The target is a HicB-like antitoxin of toxin-antitoxin system domain-containing protein from Bacillota.

Target sequence (residues cited without a prefix): MKYNYYVEIIDINGHDRFIFRLPKELKVVEIFLNSDIQSEEIANRVLDYCTKVQNGMLEEDIINGNNCRVSIKPDYVQIQDRYAEDNDIVTIETSELMLLIDAFVLEKKKFIASNSAKK

Starting antibody Fv (heavy chain H: and light chain L:, each numbered sequentially): VH: QVQLVQSGAEVKKPGSSVKVSCKASGGTFNDYAYSWVRQAPGQGLEYLGYIGPKSGKTNYNEKFKGRVTITADKSTSTAYMELSSLRSEDTAVYYCARYSTSRDNEYNAFDVWGQGTMVTVSS VL: DVVMTQSPLSLPVTLGQPASISCRSSQSELKLMLRIYLNWFQQRPGQSPRRLIYKASNRASGVPDRFSGSGSGTDFTLKISRVEAEDVGVYYCMQAFKLPFTFGQGTKLEIK

Structure prediction before any mutation:
């Protein structure tokens, strides 16, 4: 994995919130993960699209999430925050995005399991 | 109901070629990649390659690259596999199988298989 | 190429008893992806393969609930809770994540 990440747990009005943090240059990827990858099922769908595009089984594809527009190509993915005031598009290697999605899901599962144990 | 119907058994001499067909019934031919898998008598399953749906893109197992050619005819909903420079170790049952390329949550490799085509290569 | 290793390769079972088949992948990264694309097939004598399990644990349509799949990381298991005579055949795991797609060696289930 080329890019470092860390998990931040923020207390908001007595409720813990999970935030996955990336380097500054990947801020749009960070937004995409935290805002648009809302379930393991959604993560699996995005990973499947990436895999099929890489394998040539699916044409290059565009996905719209809650916040981001994602253009998936075999070698790289372009991600744009649709609510940003500028035209910032962040590019990341397709394989690296897949690794970050995998890490995000794993860390979010740990968070959910930890919170269920407190209830 | 989706079916994959393959061409009949073939007996070939070493050094020749064989072309096996796989006809998909139904109007969804372009929603699937068509893969080829073979099985030598008493042996396991071996992947050969595929042809993608709309684009016609192919990918071949490197073990067979240079000898295998996979094609499709959209007008007849038929995929083809041609294996050249046949040897006795190419004697096998050849299967076609489909892989969904749908954007749905179906991560289904090989949900439907053809009946198989026996290819016998004898000297 | 990703190597899929099955154990055992031969599985004699008494009717009505459970059976368990393991499958291990040489792929160590993207373990979520491996689970998504881990499939099990049954091949009865003289027949084409039939899909039993997809996504490691989901039964395909028409597959009896005595078949179950489990596993994560690189290790996966197919279980038959009570073996019936019709279960005789060869069972294959397959990864459909990384090209070329690869099968395990197969496990031959027989009634003893």
């Amino acid at each position: 994995m080329k890019y470092n990440y860390y998990v931040e747990i923020i207390d908001i009005n007595g409720h813990d919130r999970f935030i996955f943090r990336l380097p500054k240059e990947l801020k749009v990827v960070e937004i995409f993960l935290n805002s648009d990858i809302q379930s393991e099922e959604i993560a699996n769908r995005v990973l499947d699209y990436c895999t099929k595009v890489q394998n040539g089984m699916l044409e290059e594809d565009i996905i719209n999430g809650n916040n981001c527009r994602v253009s998936i190509k075999p070698d790289y993915v372009q991600i744009q925050d649709r609510y940003a005031e500028d035209n910032d598009i962040v590019t990341i290697e397709t394989s690296e995005l897949m690794l970050l999605i995998d890490a995000f899901v794993l860390e979010k599962k740990k968070f959910i399991a930890s919170n269920s144990a407190k209830k | 109901q989706v079916q994959l119907v393959q061409s009949g058994a073939e007996v070939k001499k070493p050094g020749s070629s064989v072309k096996v067909s796989c006809k998909a019934s139904g109007g969804t031919f372009n929603d699937y990649a068509y893969s080829w898998v073979r099985q030598a008598p008493g042996q396991g399953l071996e992947y050969l390659g595929y042809i993608g749906p709309k684009s016609g893109k192919t990918n071949y197992n490197e073990k067979f690259k240079g000898r295998v050619t996979i094609t499709a005819d959209k007008s007849t909903s038929t995929a083809y596999m041609e294996l050249s420079s046949l040897r006795s170790e190419d004697t096998a049952v050849y299967y076609c199988a489909r892989y969904s390329t749908s954007r749905d949550n179906e991560y289904n490799a090989f949900d439907v298989w053809g009946q198989g085509t026996m290819v016998t290569v004898s000297s | 190429d990703v190597v899929m290793t099955q154990s055992p390769l031969s599985l004699p079972v008494t009717l009505g008893q459970p059976a368990s088949i393991s499958c291990r992948s040489s792929q160590s990264e993207l373990k979520l992806m491996l689970r998504i694309y881990l499939n099990w097939f049954q091949q009865r004598p003289g027949q084409s393969p039939r899909r039993l399990i997809y996504k490691a644990s989901n039964r395909a349509s028409g597959v009896p609930d005595r078949f179950s799949g489990s596993g994560s990381g690189t290790d996966f298991t197919l279980k038959i809770s009570r073996v019936e005579a019709e279960d005789v055949g060869v069972y294959y795991c397959m990864q459909a994540f990384k090209l070329p797609f690869t099968f395990g060696q197969g496990t031959k289930l027989e009634i003893k």

All structures and binding outcomes here are computed predictions, not measurements.

Round 1 pairs H:Y99D in CDR-H3 with L:M33Y in CDR-L1, and in predicted binding it is a large step backward from the starting design. Originally H:Y99 rests against K52 and M57, and L:M33 against L47 and M98. The variant cannot be placed reliably, so its contacts are unknown. Either charge near M57 or bulk near L47 could be responsible. The starting design remains the template, the best design so far.

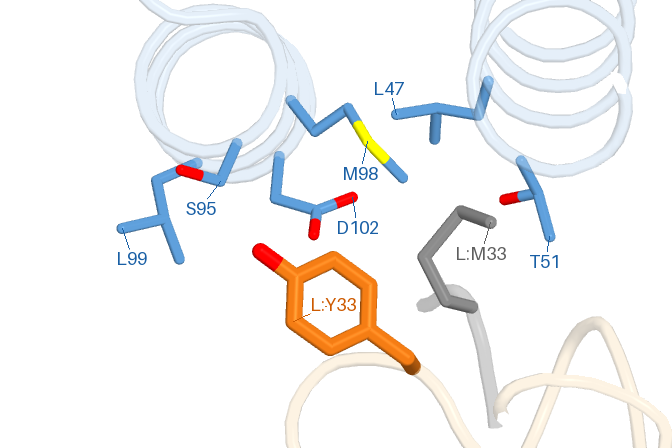
L:M33Y near L47, M98 and D102, with the old side chain gray, the new one orange and target residues blue. The close-ups each come from a single predicted structure, whose polar contacts are dashed; some don't hold up in repeat predictions, and the text doesn't count them.

With L:L99D in CDR-L3, round 2, the binder is expected to bind far less avidly. The leucine lies against N55, whereas the variant has no dependable pose. Burying a carboxylate there probably costs hydration that the target cannot repay. The template keeps leucine.

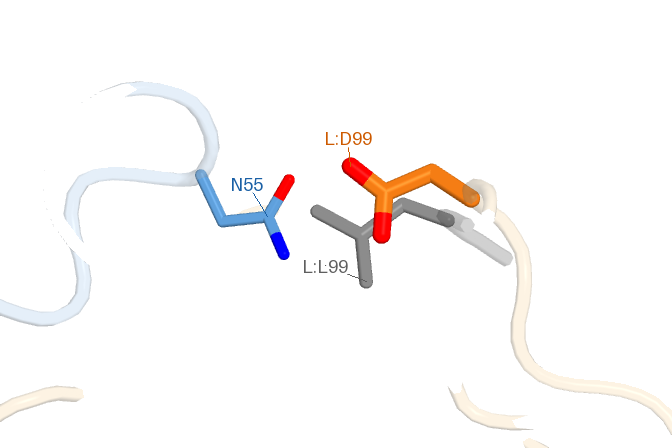
L:L99D beside N55, with the variant laid onto the earlier design's pose.

Round 3 combines H:S100F in CDR-H3 with L:F101S in CDR-L3, and modelling suggests that affinity is about unchanged. The backbone hydrogen bond from H:S100 to K52 gives way to a glancing contact, and L:S101 lacks the phenylalanine's packing against M57. H:Y107 also loses its hold on N44 and R45. These losses do not explain the even result, and neither substitution is kept.

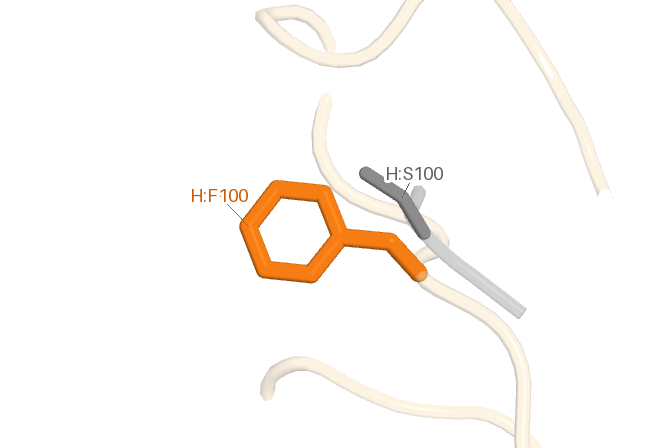
H:S100F, with no target residue close enough to be drawn.

With H:G52V in CDR-H2, round 4, the binder appears in the model to bind more tightly. Glycine makes no lasting contact, while valine reaches M57. A small branched hydrocarbon likely helps cover this loop methionine, which H:Y50 and L:F101 already touch. The variant becomes the template.

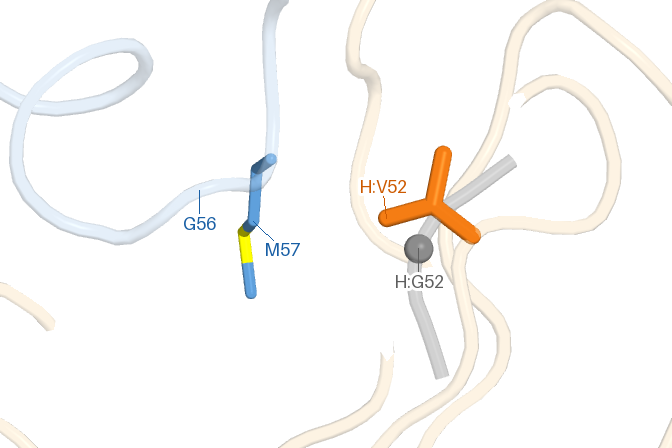
H:G52V beside G56 and M57.

Round 5 brings H:E106T in CDR-H3 and L:K31P in CDR-L1, together a predicted improvement in binding over the template. The glutamate lies against R45 but close to the like charge of E41, whereas threonine is neutral and settles against D48. L:K31 has no stable partner, while proline touches D102. H:A33 loses contact with M57. Relief of repulsion and a stiffer loop are both plausible causes, and both substitutions carry forward.

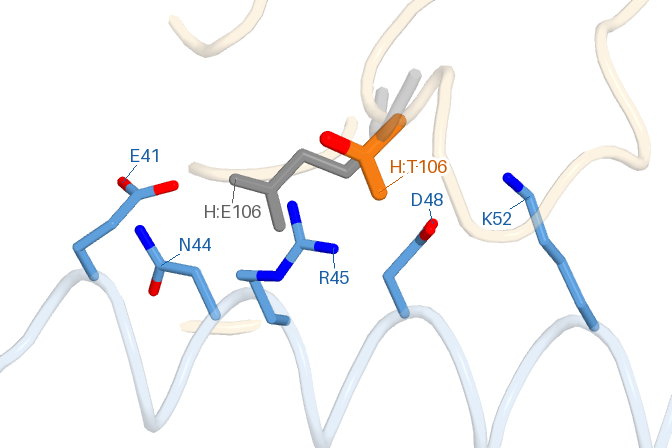
H:E106T among E41, N44, R45, D48 and K52.

With H:Y99V, round 6, the binder is expected to bind less avidly. The tyrosine ring presses on M57, which the shorter valine only grazes. H:T106 also parts from D48, and L:L99 from N55, suggesting that the ring supports the surrounding loops as well. Tyrosine stays.

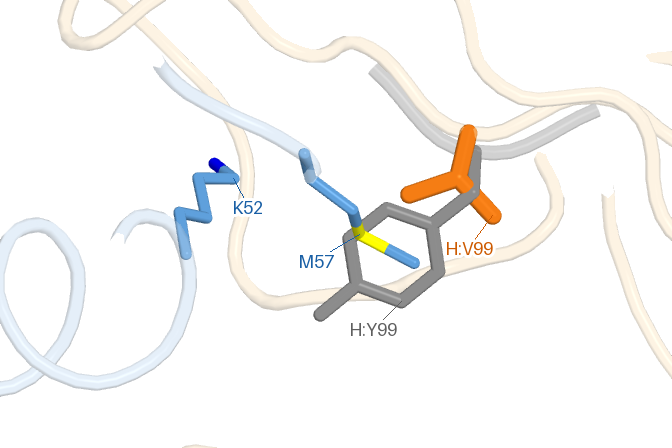
H:Y99V near K52 and M57.

For L:I36L in CDR-L1, round 7, modelling suggests that the binder roughly retains its affinity. Both isomers sit against N44 and L47. Elsewhere, L:L30 gains contact with M98, while L:L32 leaves E40 and L:K55 loses its salt bridge to E41. Either branching pattern seems to fit, and the template is unchanged.

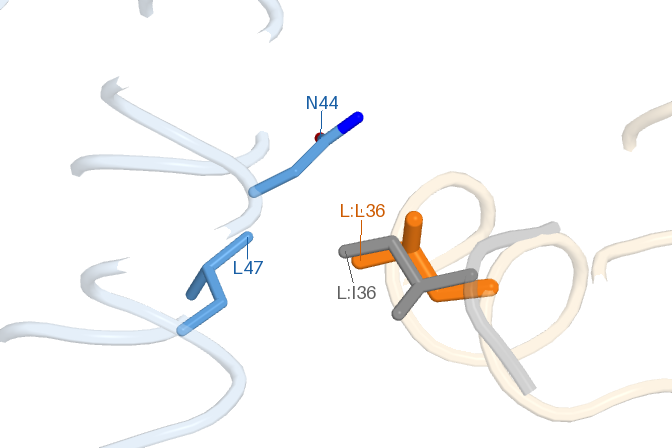
L:I36L beside N44 and L47.

With L:L32S and L:Y37K in CDR-L1, round 8, the modelled binder appears to bind less tightly. Serine keeps the backbone hydrogen bond to D102 and adds one through its side chain, but gives up leucine's packing against E40, L47 and V105. Lysine forms a salt bridge with D48 in place of tyrosine's hydrogen bond to it and packing against D48 and T51. The new polar contacts, including a salt bridge from L:R35 to E40, apparently fail to replace the lost packing. Both substitutions are dropped.

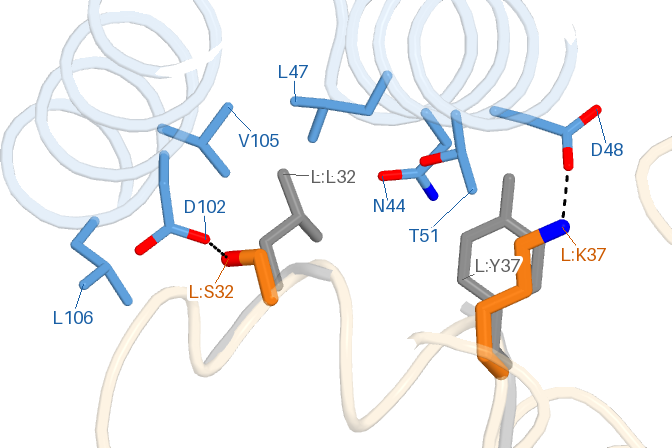
L:L32S and L:Y37K with L47, D48, T51, D102 and V105.

Round 9 joins H:R103I in CDR-H3 to L:Y37H, and predicted binding takes a step backward. Arginine stretches along Y49, L58 and D61 and forms a salt bridge with D61, while isoleucine keeps only Y49. Histidine still covers D48 and T51, but the hydrogen bond moves from D48 to T51. Either aspartate's loss of a partner could matter, and the template stands.

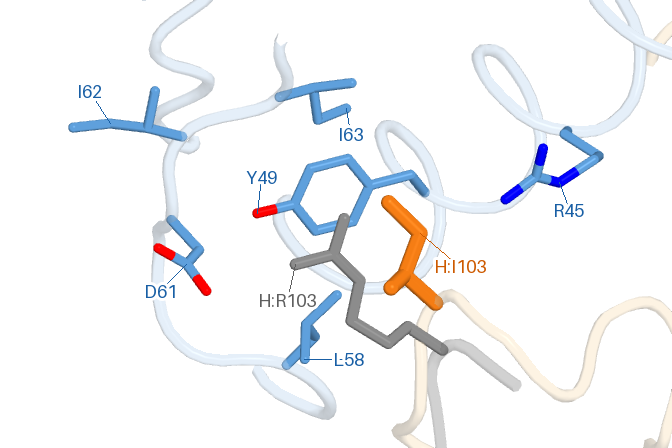
H:R103I near Y49, L58, D61 and I62.

With H:T101Q in CDR-H3 and L:L30Y in CDR-L1, round 10, the binder is predicted to bind less avidly. Glutamine preserves the contact with M57 and adds a hydrogen bond to its backbone. Tyrosine stays on the target's L99, exchanges D102 for M98 and bonds to the S95 backbone. However, H:S102 loses its backbone hydrogen bond to K52, and L:M33 comes off M98. The larger side chains may displace useful neighbours, and neither is adopted.

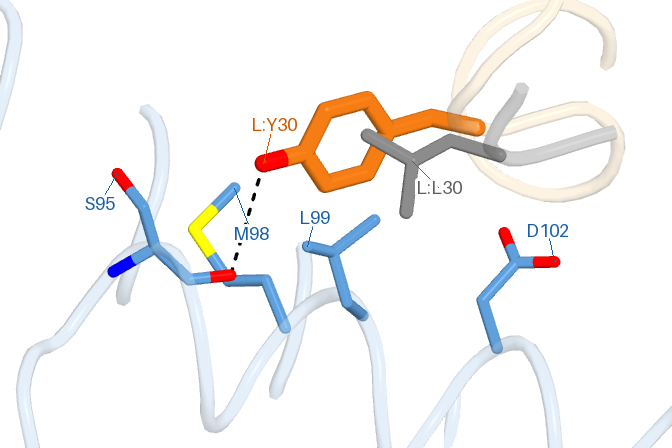
L:L30Y among target residues S95, M98, L99 and D102.

Round 11 makes H:N105D and H:Y107G in CDR-H3, and modelling suggests a gain in affinity. H:N105 only brushes K52, whereas the aspartate hydrogen-bonds to it through its backbone. Glycine gives up tyrosine's hydrogen bond to E41 and contact with N44, but its backbone bonds to D48. The salt bridge from L:K55 to E41 is lost. Removing the ring may let the loop lie closer to the helix, and an acid may suit the nearby K52, but the effects are not separated. Both enter the template.

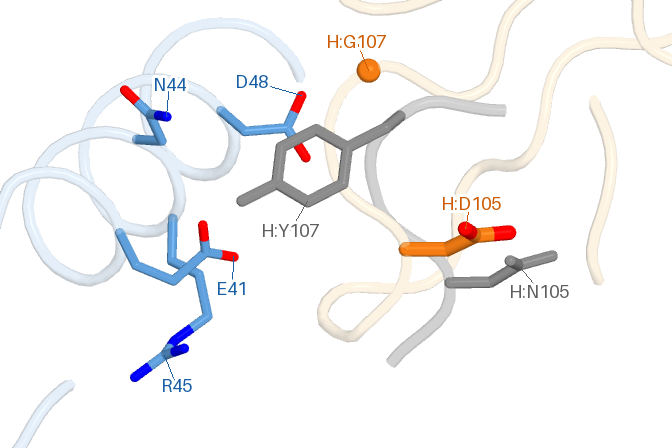
H:Y107G and H:N105D with E41, N44, R45 and D48.

In terms of predicted binding, L:Y37E in round 12 is a step backward from the template. A ring that hydrogen-bonds to D48 and covers T51 becomes a carboxylate next to the like charge of D48. Nearby CDR-L1 contacts with D102 and L106 also lapse. Repulsion probably compounds the lost packing, and tyrosine is retained.

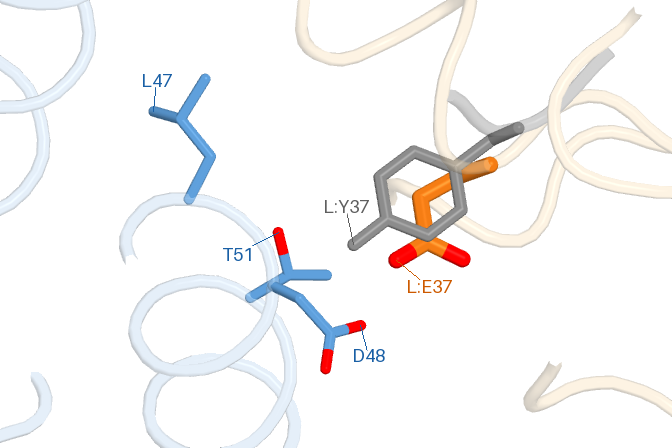
L:Y37E beside L47, D48 and T51.

With L:R35N and L:I36G in CDR-L1, round 13, the binder is expected to bind much less avidly. L:R35 only skims E40, while L:I36 sits against N44 and L47, and neither replacement holds a contact. L:P31 also leaves L106, and L:M33 loses its backbone bond to D102. An uncovered L47 and a looser loop are plausible causes, though a role for the arginine cannot be excluded. The pair is discarded.

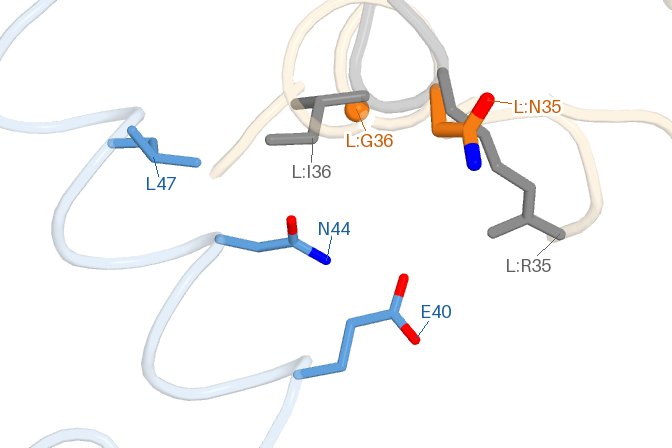
L:I36G and L:R35N near E40, N44 and L47.

Round 14 repeats L:I36L on the current template, and modelling again suggests about the same affinity. This time leucine touches N44 but not L47, so exact contact with L47 from this position seems dispensable. Isoleucine stays.

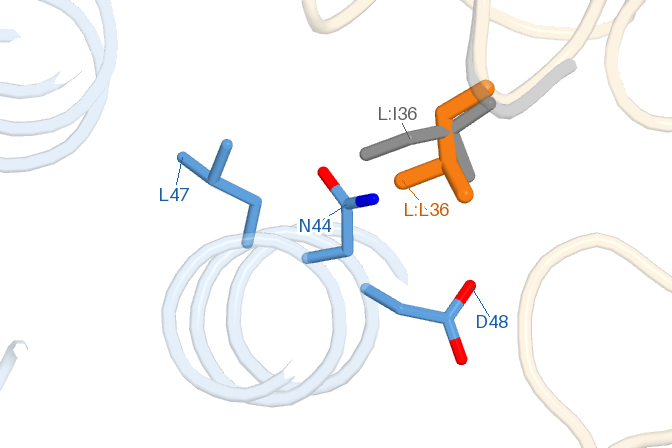
L:I36L with N44, L47 and D48.

With L:M33T, round 15, the binder appears in the model to bind more tightly. Threonine keeps methionine's contact with L47 and backbone bond to D102, and its hydroxyl adds another hydrogen bond to D102. It no longer reaches M98, but L:F97 now meets both M98 and T51, while L:P31 leaves L106. The smaller residue probably satisfies the aspartate while making room for the phenylalanine. The substitution is kept.

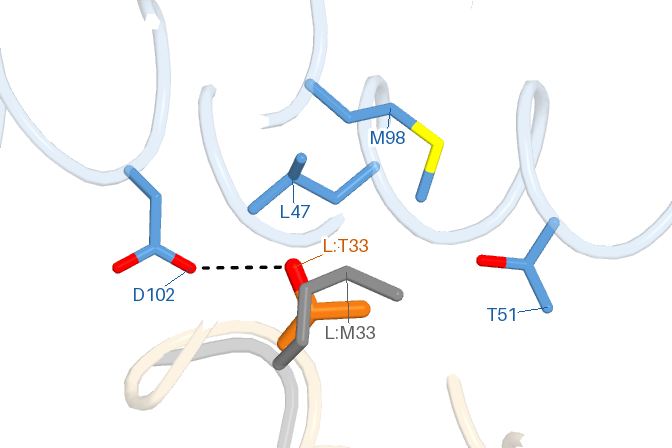
L:M33T among L47, T51, M98 and D102.

The best design overall carries H:G52V, H:N105D, H:E106T, H:Y107G, L:K31P and L:M33T. It has a confidently modelled interface and is predicted to bind far better than the start.

Final sequence: VH: QVQLVQSGAEVKKPGSSVKVSCKASGGTFNDYAYSWVRQAPGQGLEYLGYIVPKSGKTNYNEKFKGRVTITADKSTSTAYMELSSLRSEDTAVYYCARYSTSRDDTGNAFDVWGQGTMVTVSS VL: DVVMTQSPLSLPVTLGQPASISCRSSQSELPLTLRIYLNWFQQRPGQSPRRLIYKASNRASGVPDRFSGSGSGTDFTLKISRVEAEDVGVYYCMQAFKLPFTFGQGTKLEIK

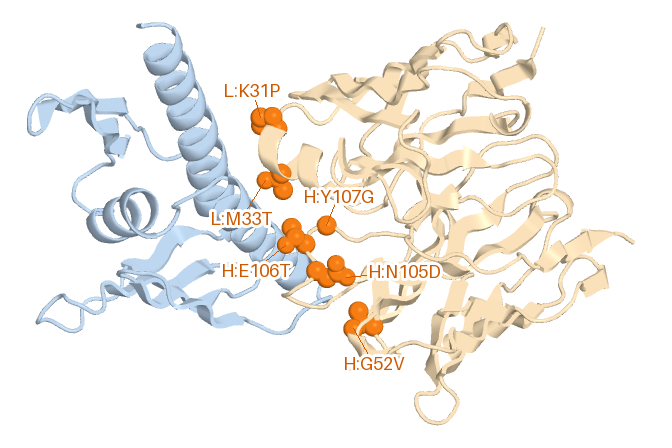
The final complex, with the target pale blue, the binder pale orange and side chains that differ from the start as orange spheres.

Against this target, the predictions favor a largely nonpolar enclosure around M57, with aromatic rings at H:Y50 and H:Y99 and a small hydrophobe at H:V52. L:F101 joins them, although its loss is tolerated alongside H:S100F. Next to N55, they prefer the aliphatic L:L99 to an acid.

Along the helices, they favor hydrophobic side chains at L:L32 and L:I36 near L47, with leucine an equal alternative at the latter. They also favor hydroxyl donors that preserve packing, namely L:Y37 for D48 and L:T33 for D102. Evidence from paired substitutions supports L:L30 and L:P31 near D102, the long, positive H:R103 at D61, and a compact H:D105, H:T106, H:G107 stretch whose backbone meets K52 and D48.

The predictions argue against acids facing D48 or E41, shrinking H:Y99, and stripping the side chains from L:R35 and L:I36 together. They also discourage adding hydrogen bonds or salt bridges at the expense of packing that no neighbour takes over.